# Mutating a nanobody against a putative Asgard adenylate kinase

The target was a putative adenylate kinase from the Asgard group, possibly a single domain of the protein.

Target sequence: MQGKKLVILISGTPGTGKTTVADILKDKFSALSINLTDVAIANDFILESDAQRQTKVANLEKLIPYMENLISSHSNNIVIEGHYADVIPDSLISVFIILRTEPHILKQRLIKKQFPPQKVQENLQSEILGACTSAALDNHDRNKIYEVDTSTASLEEIIEKTLILIEERPPSNVGRINWMQKLEDNELLKYF

Starting nanobody: EVQLQESGGGLVQAGGSLRLSCAASGRTFSLLNIGWFRQAPGKEREFVAEITAFGGSTYYADSVKGRFTISRDNAKNTVYLQMNSLKPEDTAVYYCAAYYSGYGIYVYWGQGTQVTVSS

The two are predicted to dock like this:
């Protein structure tokens, strides 16, 4: 991009490192950093909380126009992070980074975050089946989508890889991280 | 793009039954938790039921437990809400809603289908 602002989306299952990566990219690109859920909460776009499921309801009819206006009116770079960041219209974004984490490592992180056991199970299943990547592919140009493995690499290595993807735009690697293919059948049964 | 389309709404007498359908487009139906919400005139939209993507666990609002049953057919990319013993208080626009398992937040919505229960 020859001086046009960058709008970077970051998604991934909870525990993949979205906020950490977004904070560093904010500094690297001198960007406005946005957590999508924080914006929704701050502007009362959260309609109802289902206490039984601990599931929120986002008012996309308000959230999407709000984000469109925010992005359009802001002159500098923007980093938007959230595990449902795919809902941002493709026409507004430059690049979409999907963070991926090996299920056994993700489990450890989710337990440390004190997720309820059922939510841990659901997030692990979602990561194994690539839900964030699938959502991105359903809503965005595959040539804008990149996956970054955050399992064991150092934060410095993750950032270096991510910067290369954003700045050089090599052919997309989307679909190359496939936990279903990597895990043995016995291991898969533990999660399902 | 995940798109949700409700059908099966209509007029029914109190005590009667009705089955709502929610057809989901997109390649990832099996990854979606899908639920039903309803909104009566002048009231806030309220949760009715949810069925999870994995394991098919079901959850219901107290006001509908024992009367409504949510189910899914992954082969048809469709979720159903079987509504029995309908009451006038069940009159509302019913919305199908979905989120990818793990999101923890409903982000995809249908257009709604009207259910009217006459006394």
């Amino acid at each position: 991009m020859q001086g046009k602002k960058l709008v970077i989306l970051i998604s991934g299952t909870p525990g993949t490192g979205k906020t950490t990566v977004a904070d560093i990219l904010k500094d690297k690109f001198s960007a406005l950093s946005i957590n999508l859920t924080d914006v929704a909460i701050a502007n009362d776009f959260i309609l109802e909380s289902d206490a039984q499921r601990q599931t929120k309801v986002a008012n996309l009819e308000k959230l999407i126009p709000y984000m469109e206006n925010l992005i359009s009116s802001h002159s500098n770079n923007i980093v938007i992070e959230g595990h449902y960041a795919d809902v941002i219209p493709d026409s507004l974004i430059s690049v979409f980074i999907i963070l991926r984490t090996e299920p056994h490592i993700l489990k450890q992180r989710l337990i440390k975050k004190q997720f309820p056991p059922q939510k841990v199970q659901e997030n692990l299943q979602s990561e194994i089946l690539g839900a964030c990547t699938s959502a991105a592919l359903d809503n965005h140009d595959r040539n804008k989508i990149y996956e970054v493995d955050t399992s064991t690499a150092s934060l410095e290595e993750i950032i270096e890889k991510t910067l290369i993807l954003i700045e050089e735009r090599p052919p997309s690697n989307v679909g190359r991280i496939n936990w279903m293919q990597k895990l043995e059948d016995n291991e898969l049964l533990k999660y399902f | 793009e995940v798109q949700l389309q409700e059908s099966g709404g209509g007029l029914v007498q109190a005590g009667g039954s009705l089955r709502l359908s929610c057809a989901a487009s997109g390649r990832t139906f099996s990854l979606l938790n899908i639920g039903w919400f309803r909104q009566a005139p002048g009231k806030e939209r309220e949760f009715v039921a949810e069925i999870t993507a994995f394991g098919g666990s079901t959850y219901y609002a107290d006001s509908v437990k024992g009367r409504f049953t949510i189910s899914r057919d992954n082969a048809k990319n469709t979720v159903y809400l079987q509504m029995n013993s309908l009451k006038p208080e069940d009159t509302a626009v019913y919305y199908c809603a979905a989120y990818y398992s793990g999101y923890g937040i409903y982000v995809y919505w249908g257009q709604g289908t009207q259910v009217t229960v006459s006394s």

All structures and binding effects were computed, with none measured. Numbering is sequential along each chain, not by an antibody scheme.

The starting design bound mainly through CDR3, which paired backbone to backbone with the target strand at Lys56–Ala58 and reached the region around target His83 and Tyr84. CDR1 rested on the target helix bearing Leu129, while CDR2's Glu50 formed a salt bridge with target Arg53.

## 1. Tyr106 to Ile

Binder Tyr106 lay against target Thr55 and Val57, its backbone bonded to Lys56 and Ala58. The predicted verdict on Ile was strongly unfavorable. No reliable pose emerged, suggesting that the ring supported the strand pairing in a way Ile could not.

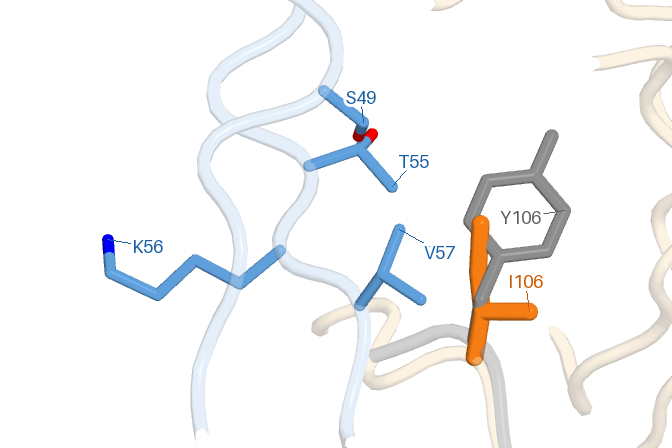
Tyr106 to Ile near target Thr55, Lys56 and Val57, with the old side chain gray, the new one orange and target residues blue. Here and below, any dashes link polar atoms that lie close in one sampled model; some don't hold up in repeat predictions, and the text doesn't count them.

## 2. Gly104 to Leu

Binder Gly104 made a backbone hydrogen bond with target Lys56. The model suggested that Leu loosened binding. That bond survived and Leu reached target Lys119, but binder Tyr103 lost its bond to the target His83 backbone. A side chain here may have displaced the loop.

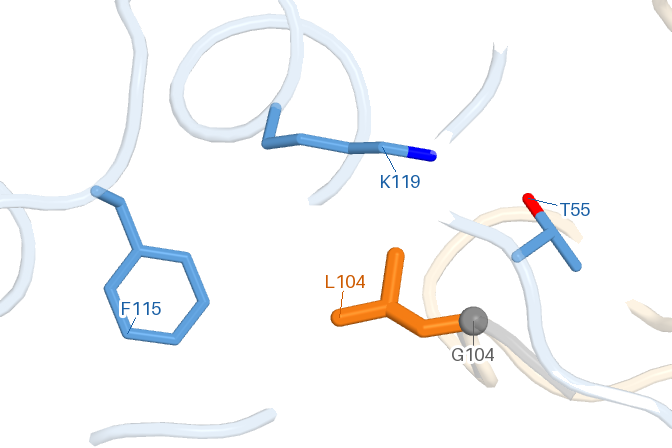
Gly104 to Leu near target Thr55, Phe115 and Lys119.

## 3. Arg27 to Glu and Ser101 to Met

Binder Arg27 grazed target Leu137 and Asp138; Ser101 bonded through its backbone to target Ser126. The variant was predicted to bind more tightly and became the working design. Glu27 made no lasting contact, while Met101 kept the bond and settled against target Gln125, Ser126 and Leu129. Covering this helix plausibly helped, though neither mutation was tested alone.

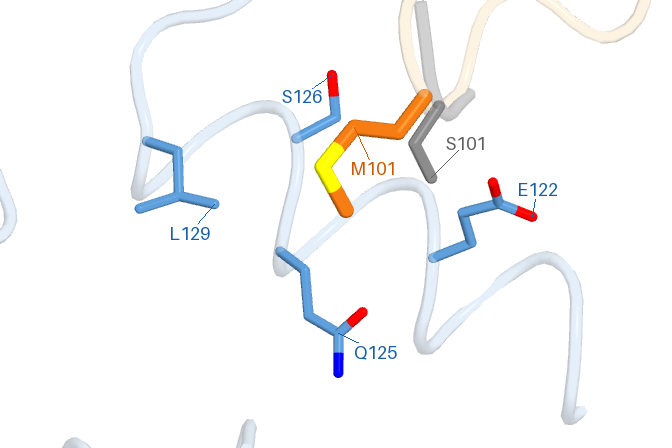
Ser101 to Met near target Gln125, Ser126 and Leu129.

## 4. Tyr100 to Ser and Tyr106 to Ser

Binder Tyr100 rested on target Ala135, and Tyr106 on Thr55 and Val57. Predicted engagement faded sharply, leaving no dependable pose. Both positions lost their rings, and the earlier Ile variant suggested that losing Tyr106 could have sufficed.

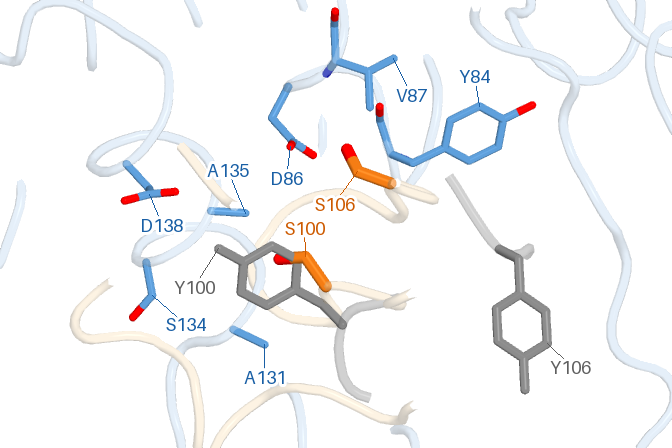
Tyr100 to Ser and Tyr106 to Ser, laid onto the earlier design's pose, with target Tyr84, Val87 and Ala135.

## 5. Tyr100 to Phe and Gly102 to Leu

Binder Tyr100 touched target Ala135, and Gly102's backbone bonded to target His83. The computed verdict was a large impairment. Phe100 retained Ala135, while Leu102 pressed against target Thr13, Asn123 and Ser126, and binder Met101 lost its Ser126 bond. Crowding at 102 seemed the likelier cause, but was not isolated.

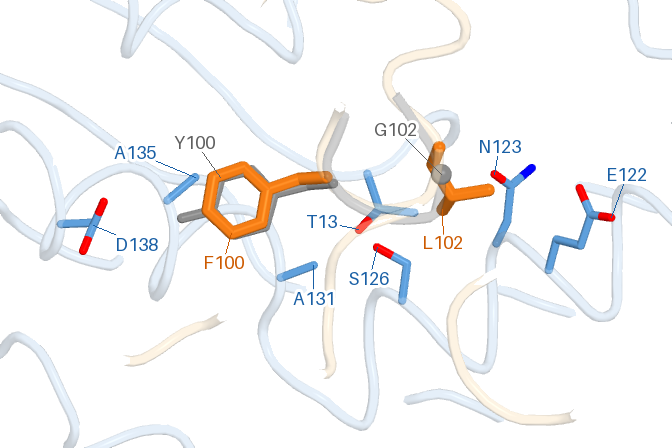
Gly102 to Leu and Tyr100 to Phe near target Thr13, Asn123, Ser126 and Ala135.

## 6. Tyr59 to Phe and Tyr99 to Pro

Binder Tyr59 lay against target Gln52 and Arg53; Tyr99 hydrogen-bonded to Arg53 and touched Thr55. The predicted effect was strongly unfavorable, and the complex could not be placed with confidence. Proline removed the hydrogen-bonding side chain and may have distorted CDR3, although Phe59 could have contributed.

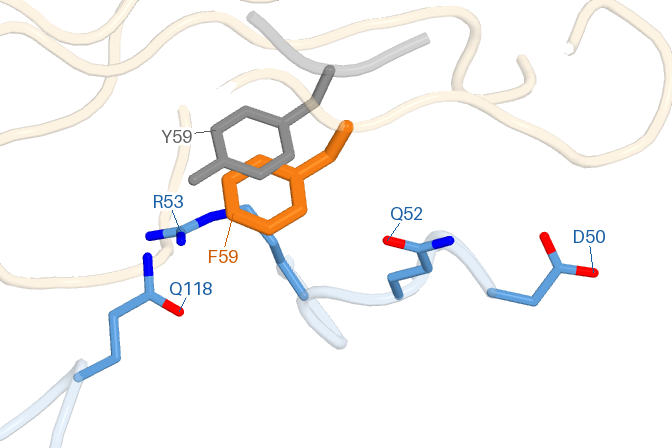
Tyr59 to Phe near target Gln52, Arg53 and Gln118.

## 7. Gly104 to Thr and Ile105 to Asp

Binder Gly104 paired with target Lys56, while Ile105 nestled among target Ile46, Lys56, Val57, Ala58 and Tyr84. Modeled binding loosened greatly. Thr104 kept the pairing, but Asp105 retained only Lys56 and Tyr84. Charge in this largely hydrophobic pocket was probably costly, perhaps compounded by losing glycine.

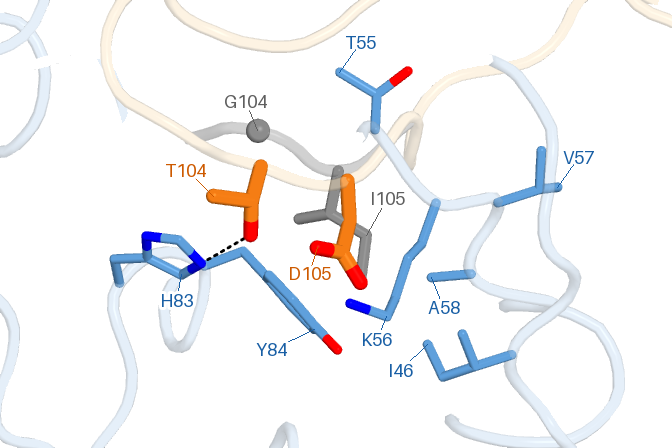
Ile105 to Asp and Gly104 to Thr near target Ile46, Lys56, Val57 and Tyr84.

## 8. Leu31 to Tyr

Binder Leu31 touched target Leu129. The Tyr variant was predicted to bind less tightly than the working design. It kept Leu129, reached target Ala131 and hydrogen-bonded to Ser134, so the contacts did not explain the decline.

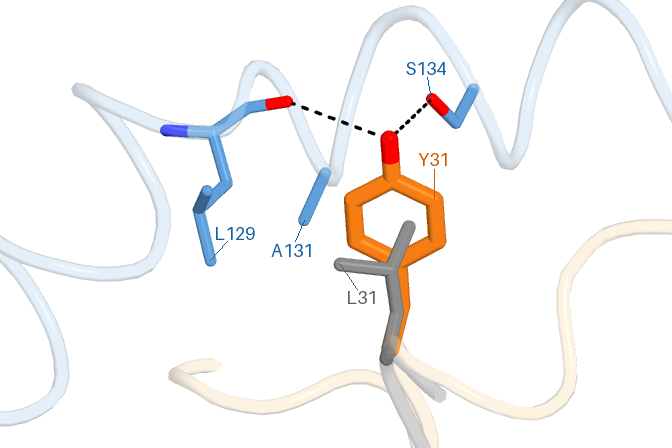
Leu31 to Tyr near target Leu129, Ala131 and Ser134.

## 9. Asn33 to Leu and Ile105 to Val

Binder Asn33 hydrogen-bonded to target Glu122, and Ile105 filled the pocket beside target Ile46. Engagement was expected to fade. Leu33 gave up the bond and only brushed target Arg53, while the shorter Val105 no longer reached Ile46. Either loss could have been responsible.

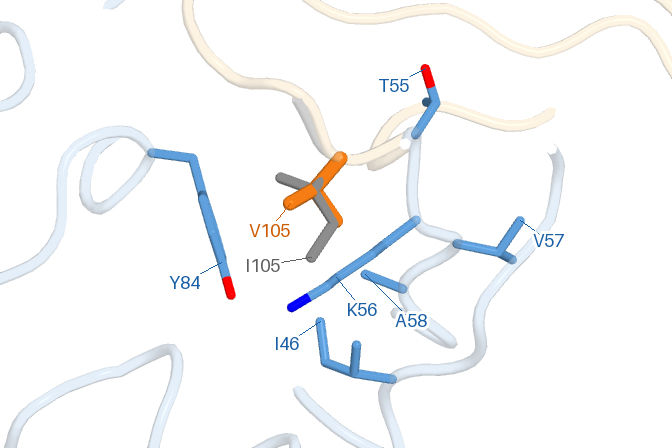
Ile105 to Val near target Ile46, Val57 and Tyr84.

## 10. Asn33 to Asp and Tyr106 to Leu

Binder Asn33 bonded to target Glu122, and Tyr106 covered target Thr55 and Val57. The prediction was a severe impairment, without a credible pose. Asp33 may have repelled Glu122, but every replacement of Tyr106 had now unsettled the complex.

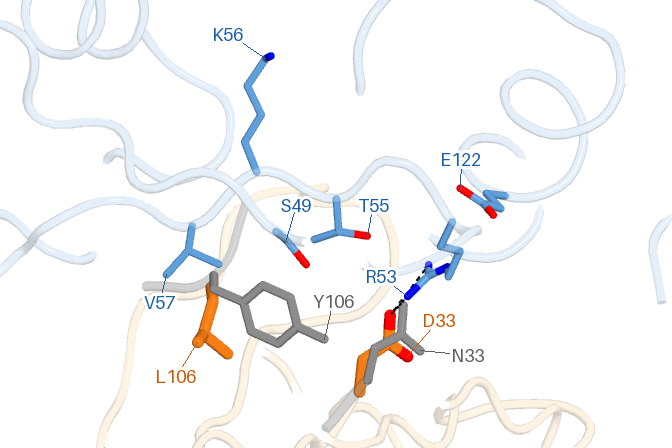
Tyr106 to Leu and Asn33 to Asp near target Thr55, Val57 and Glu122.

## 11. Met101 to Asn

Binder Met101 lay along target Gln125, Ser126 and Leu129. The computed verdict on Asn was unfavorable. It hydrogen-bonded to target Gln125 and the Glu122 backbone but let go of Leu129. Nonpolar coverage apparently mattered more here than added hydrogen bonds.

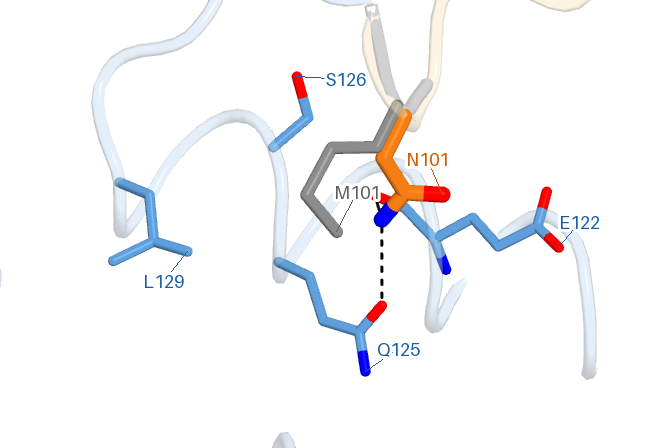
Met101 to Asn near target Glu122, Gln125 and Leu129.

## 12. Val107 to Thr

Binder Val107 contacted target Leu60, Tyr84 and Val87. The model suggested that Thr tightened binding, and it was carried forward. Thr107 held only Val87 in this model, and binder Tyr108 lost its bond to target Asp86. The contacts offered no explanation for the gain.

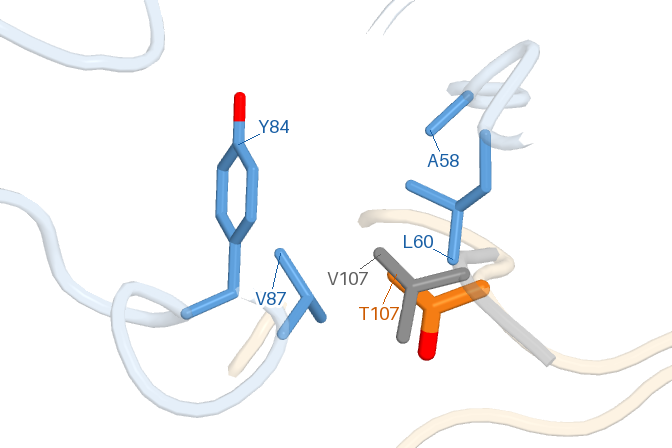
Val107 to Thr near target Leu60, Tyr84 and Val87.

## 13. Tyr59 to Trp and Tyr103 to Lys

Binder Tyr59 touched target Gln52 and Arg53 and bonded to Gln118; Tyr103 lay against target His83 and Tyr84 and bonded to Asp86. The variant was predicted to bind far less tightly. Trp59 lost the Gln118 bond, while Lys103 formed a salt bridge with Asp86. That bridge apparently could not offset losing the ring, the change at 59, or both.

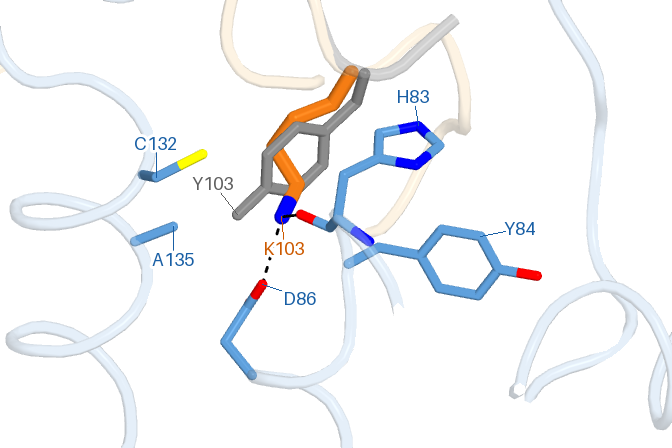
Tyr103 to Lys near target His83, Tyr84 and Asp86.

## 14. Ser57 to Asn and Tyr103 to Phe

Binder Ser57 had no persistent contact; Tyr103 sat against target His83 and Tyr84, bonded to Asp86. Predicted engagement intensified, and both mutations joined the working design. Asn57 stayed clear of the target. Phe103 gave up Asp86 but added target Ala131, Cys132 and Ala135. Shedding the hydroxyl may have seated the ring better in this nonpolar pocket, though Asn57's share was unknown.

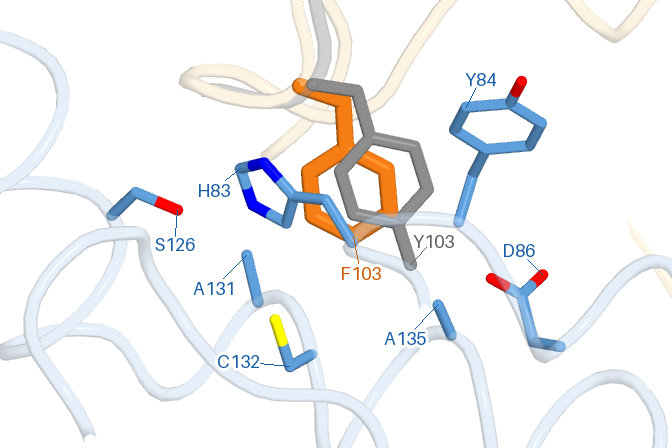
Tyr103 to Phe near target His83, Tyr84, Cys132 and Ala135.

## 15. Asn33 to His and Tyr59 to Asn

Binder Asn33 bonded to target Glu122, while Tyr59 spanned target Gln52, Arg53 and Gln118. The computed verdict was impairment. His33 preserved its bond, but Asn59 kept only Arg53, making the shorter side chain at 59 the likelier cause.

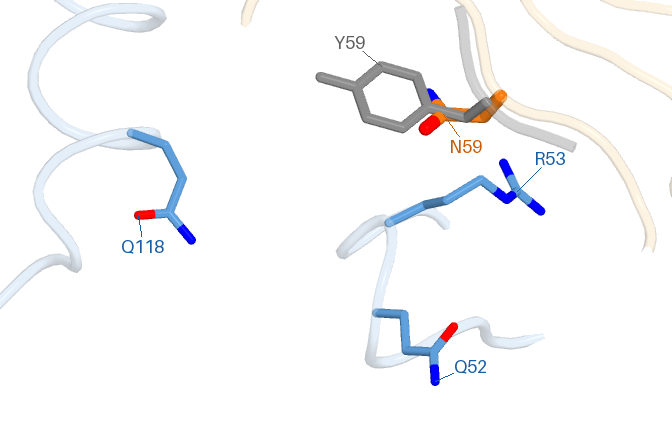
Tyr59 to Asn near target Gln52, Arg53 and Gln118.

## 16. Thr52 to Phe and Tyr100 to Ile

Binder Thr52 skimmed target Arg53, and Tyr100 covered target Ala131, Ser134 and Ala135. The predicted effect was strongly unfavorable. Phe52 met target Arg53 and Glu122, while Ile100 retained only Ala135. Reduced helix coverage or bulk between charged residues could have been responsible.

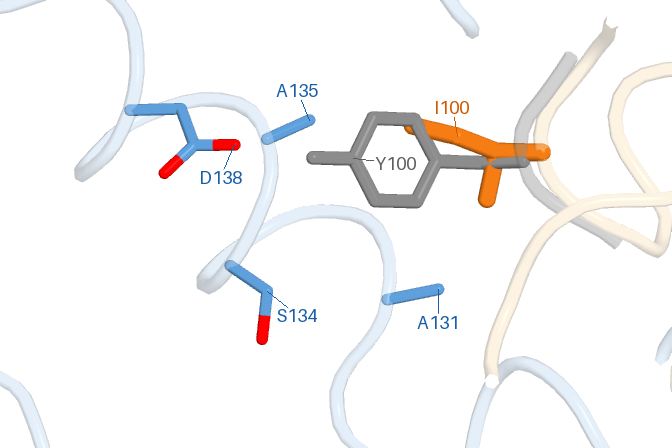
Tyr100 to Ile near target Ala131, Ser134 and Ala135.

## 17. Tyr108 to Arg

Binder Tyr108 hydrogen-bonded to target Asn139. The model suggested that Arg left binding about unchanged, and Tyr was kept. Arg108 formed salt bridges with target Asp86 and Asp138, whose benefit may have been offset by the cost of shedding water.

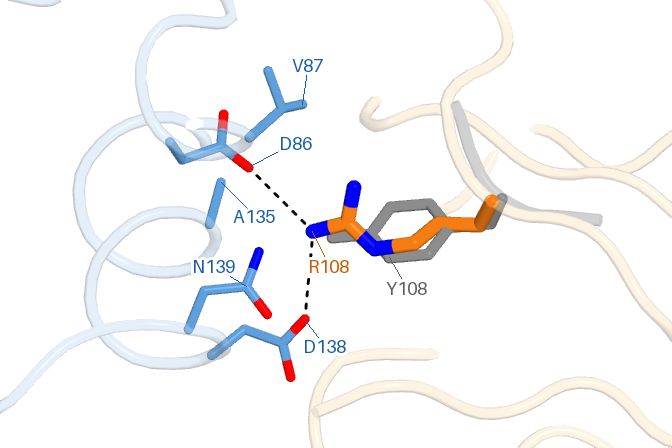
Tyr108 to Arg near target Asp86, Asp138 and Asn139.

## 18. Phe103 to Leu and Tyr108 to Trp

Binder Phe103 occupied the pocket between target Tyr84 and Cys132, and Tyr108 bonded to target Asn139. The variant was predicted to bind much less tightly. Leu103 touched only target His83, and Trp108 merely grazed Asp138 and Asn139. The underfilled pocket was a plausible cause, though not isolated.

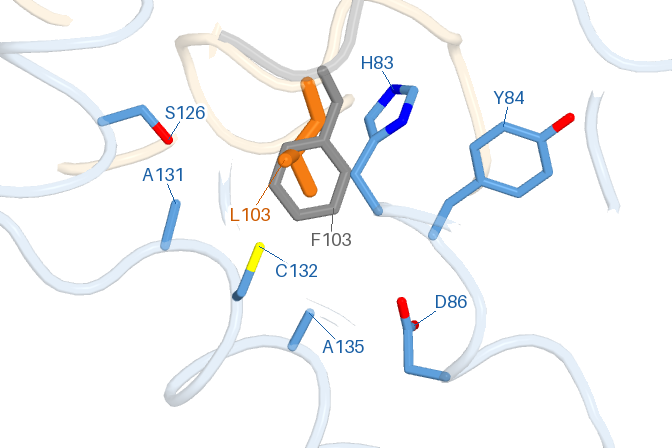
Phe103 to Leu near target His83, Tyr84, Cys132 and Ala135.

## The final design

Variant 14 was the best overall and was predicted to bind far better than the start. It carried Arg27 to Glu, Ser57 to Asn, Ser101 to Met, Tyr103 to Phe and Val107 to Thr.

Final sequence: EVQLQESGGGLVQAGGSLRLSCAASGETFSLLNIGWFRQAPGKEREFVAEITAFGGNTYYADSVKGRFTISRDNAKNTVYLQMNSLKPEDTAVYYCAAYYMGFGIYTYWGQGTQVTVSS

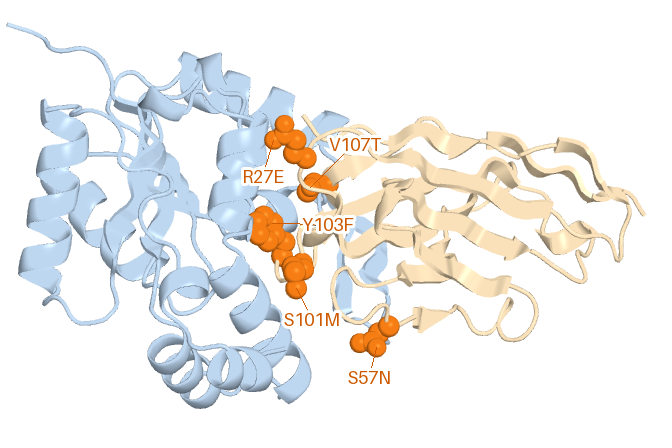
The final complex, with the target pale blue, the binder pale orange and side chains differing from the start as orange spheres.

## What this target wants

The predictions favored a CDR3 paired with the target's Lys56–Ala58 strand, with binder Tyr106 over target Val57 and Ile105 reaching target Ile46. They also favored Phe103 between target Tyr84 and Cys132, Met101 against target Leu129, and Thr over Val at 107. Around this core, the best design kept binder Tyr59 and Tyr99 at target Arg53, Asn33 at Glu122 and Tyr100 on Ala135, though these were only changed in pairs.

The predictions disfavored replacing binder Tyr106 or enlarging Gly104 or Leu31. Less certainly, they argued against bulk at 102, proline at 99, losing the ring at 103 and charge at 105. Extra hydrogen bonds or salt bridges did not by themselves improve predicted binding.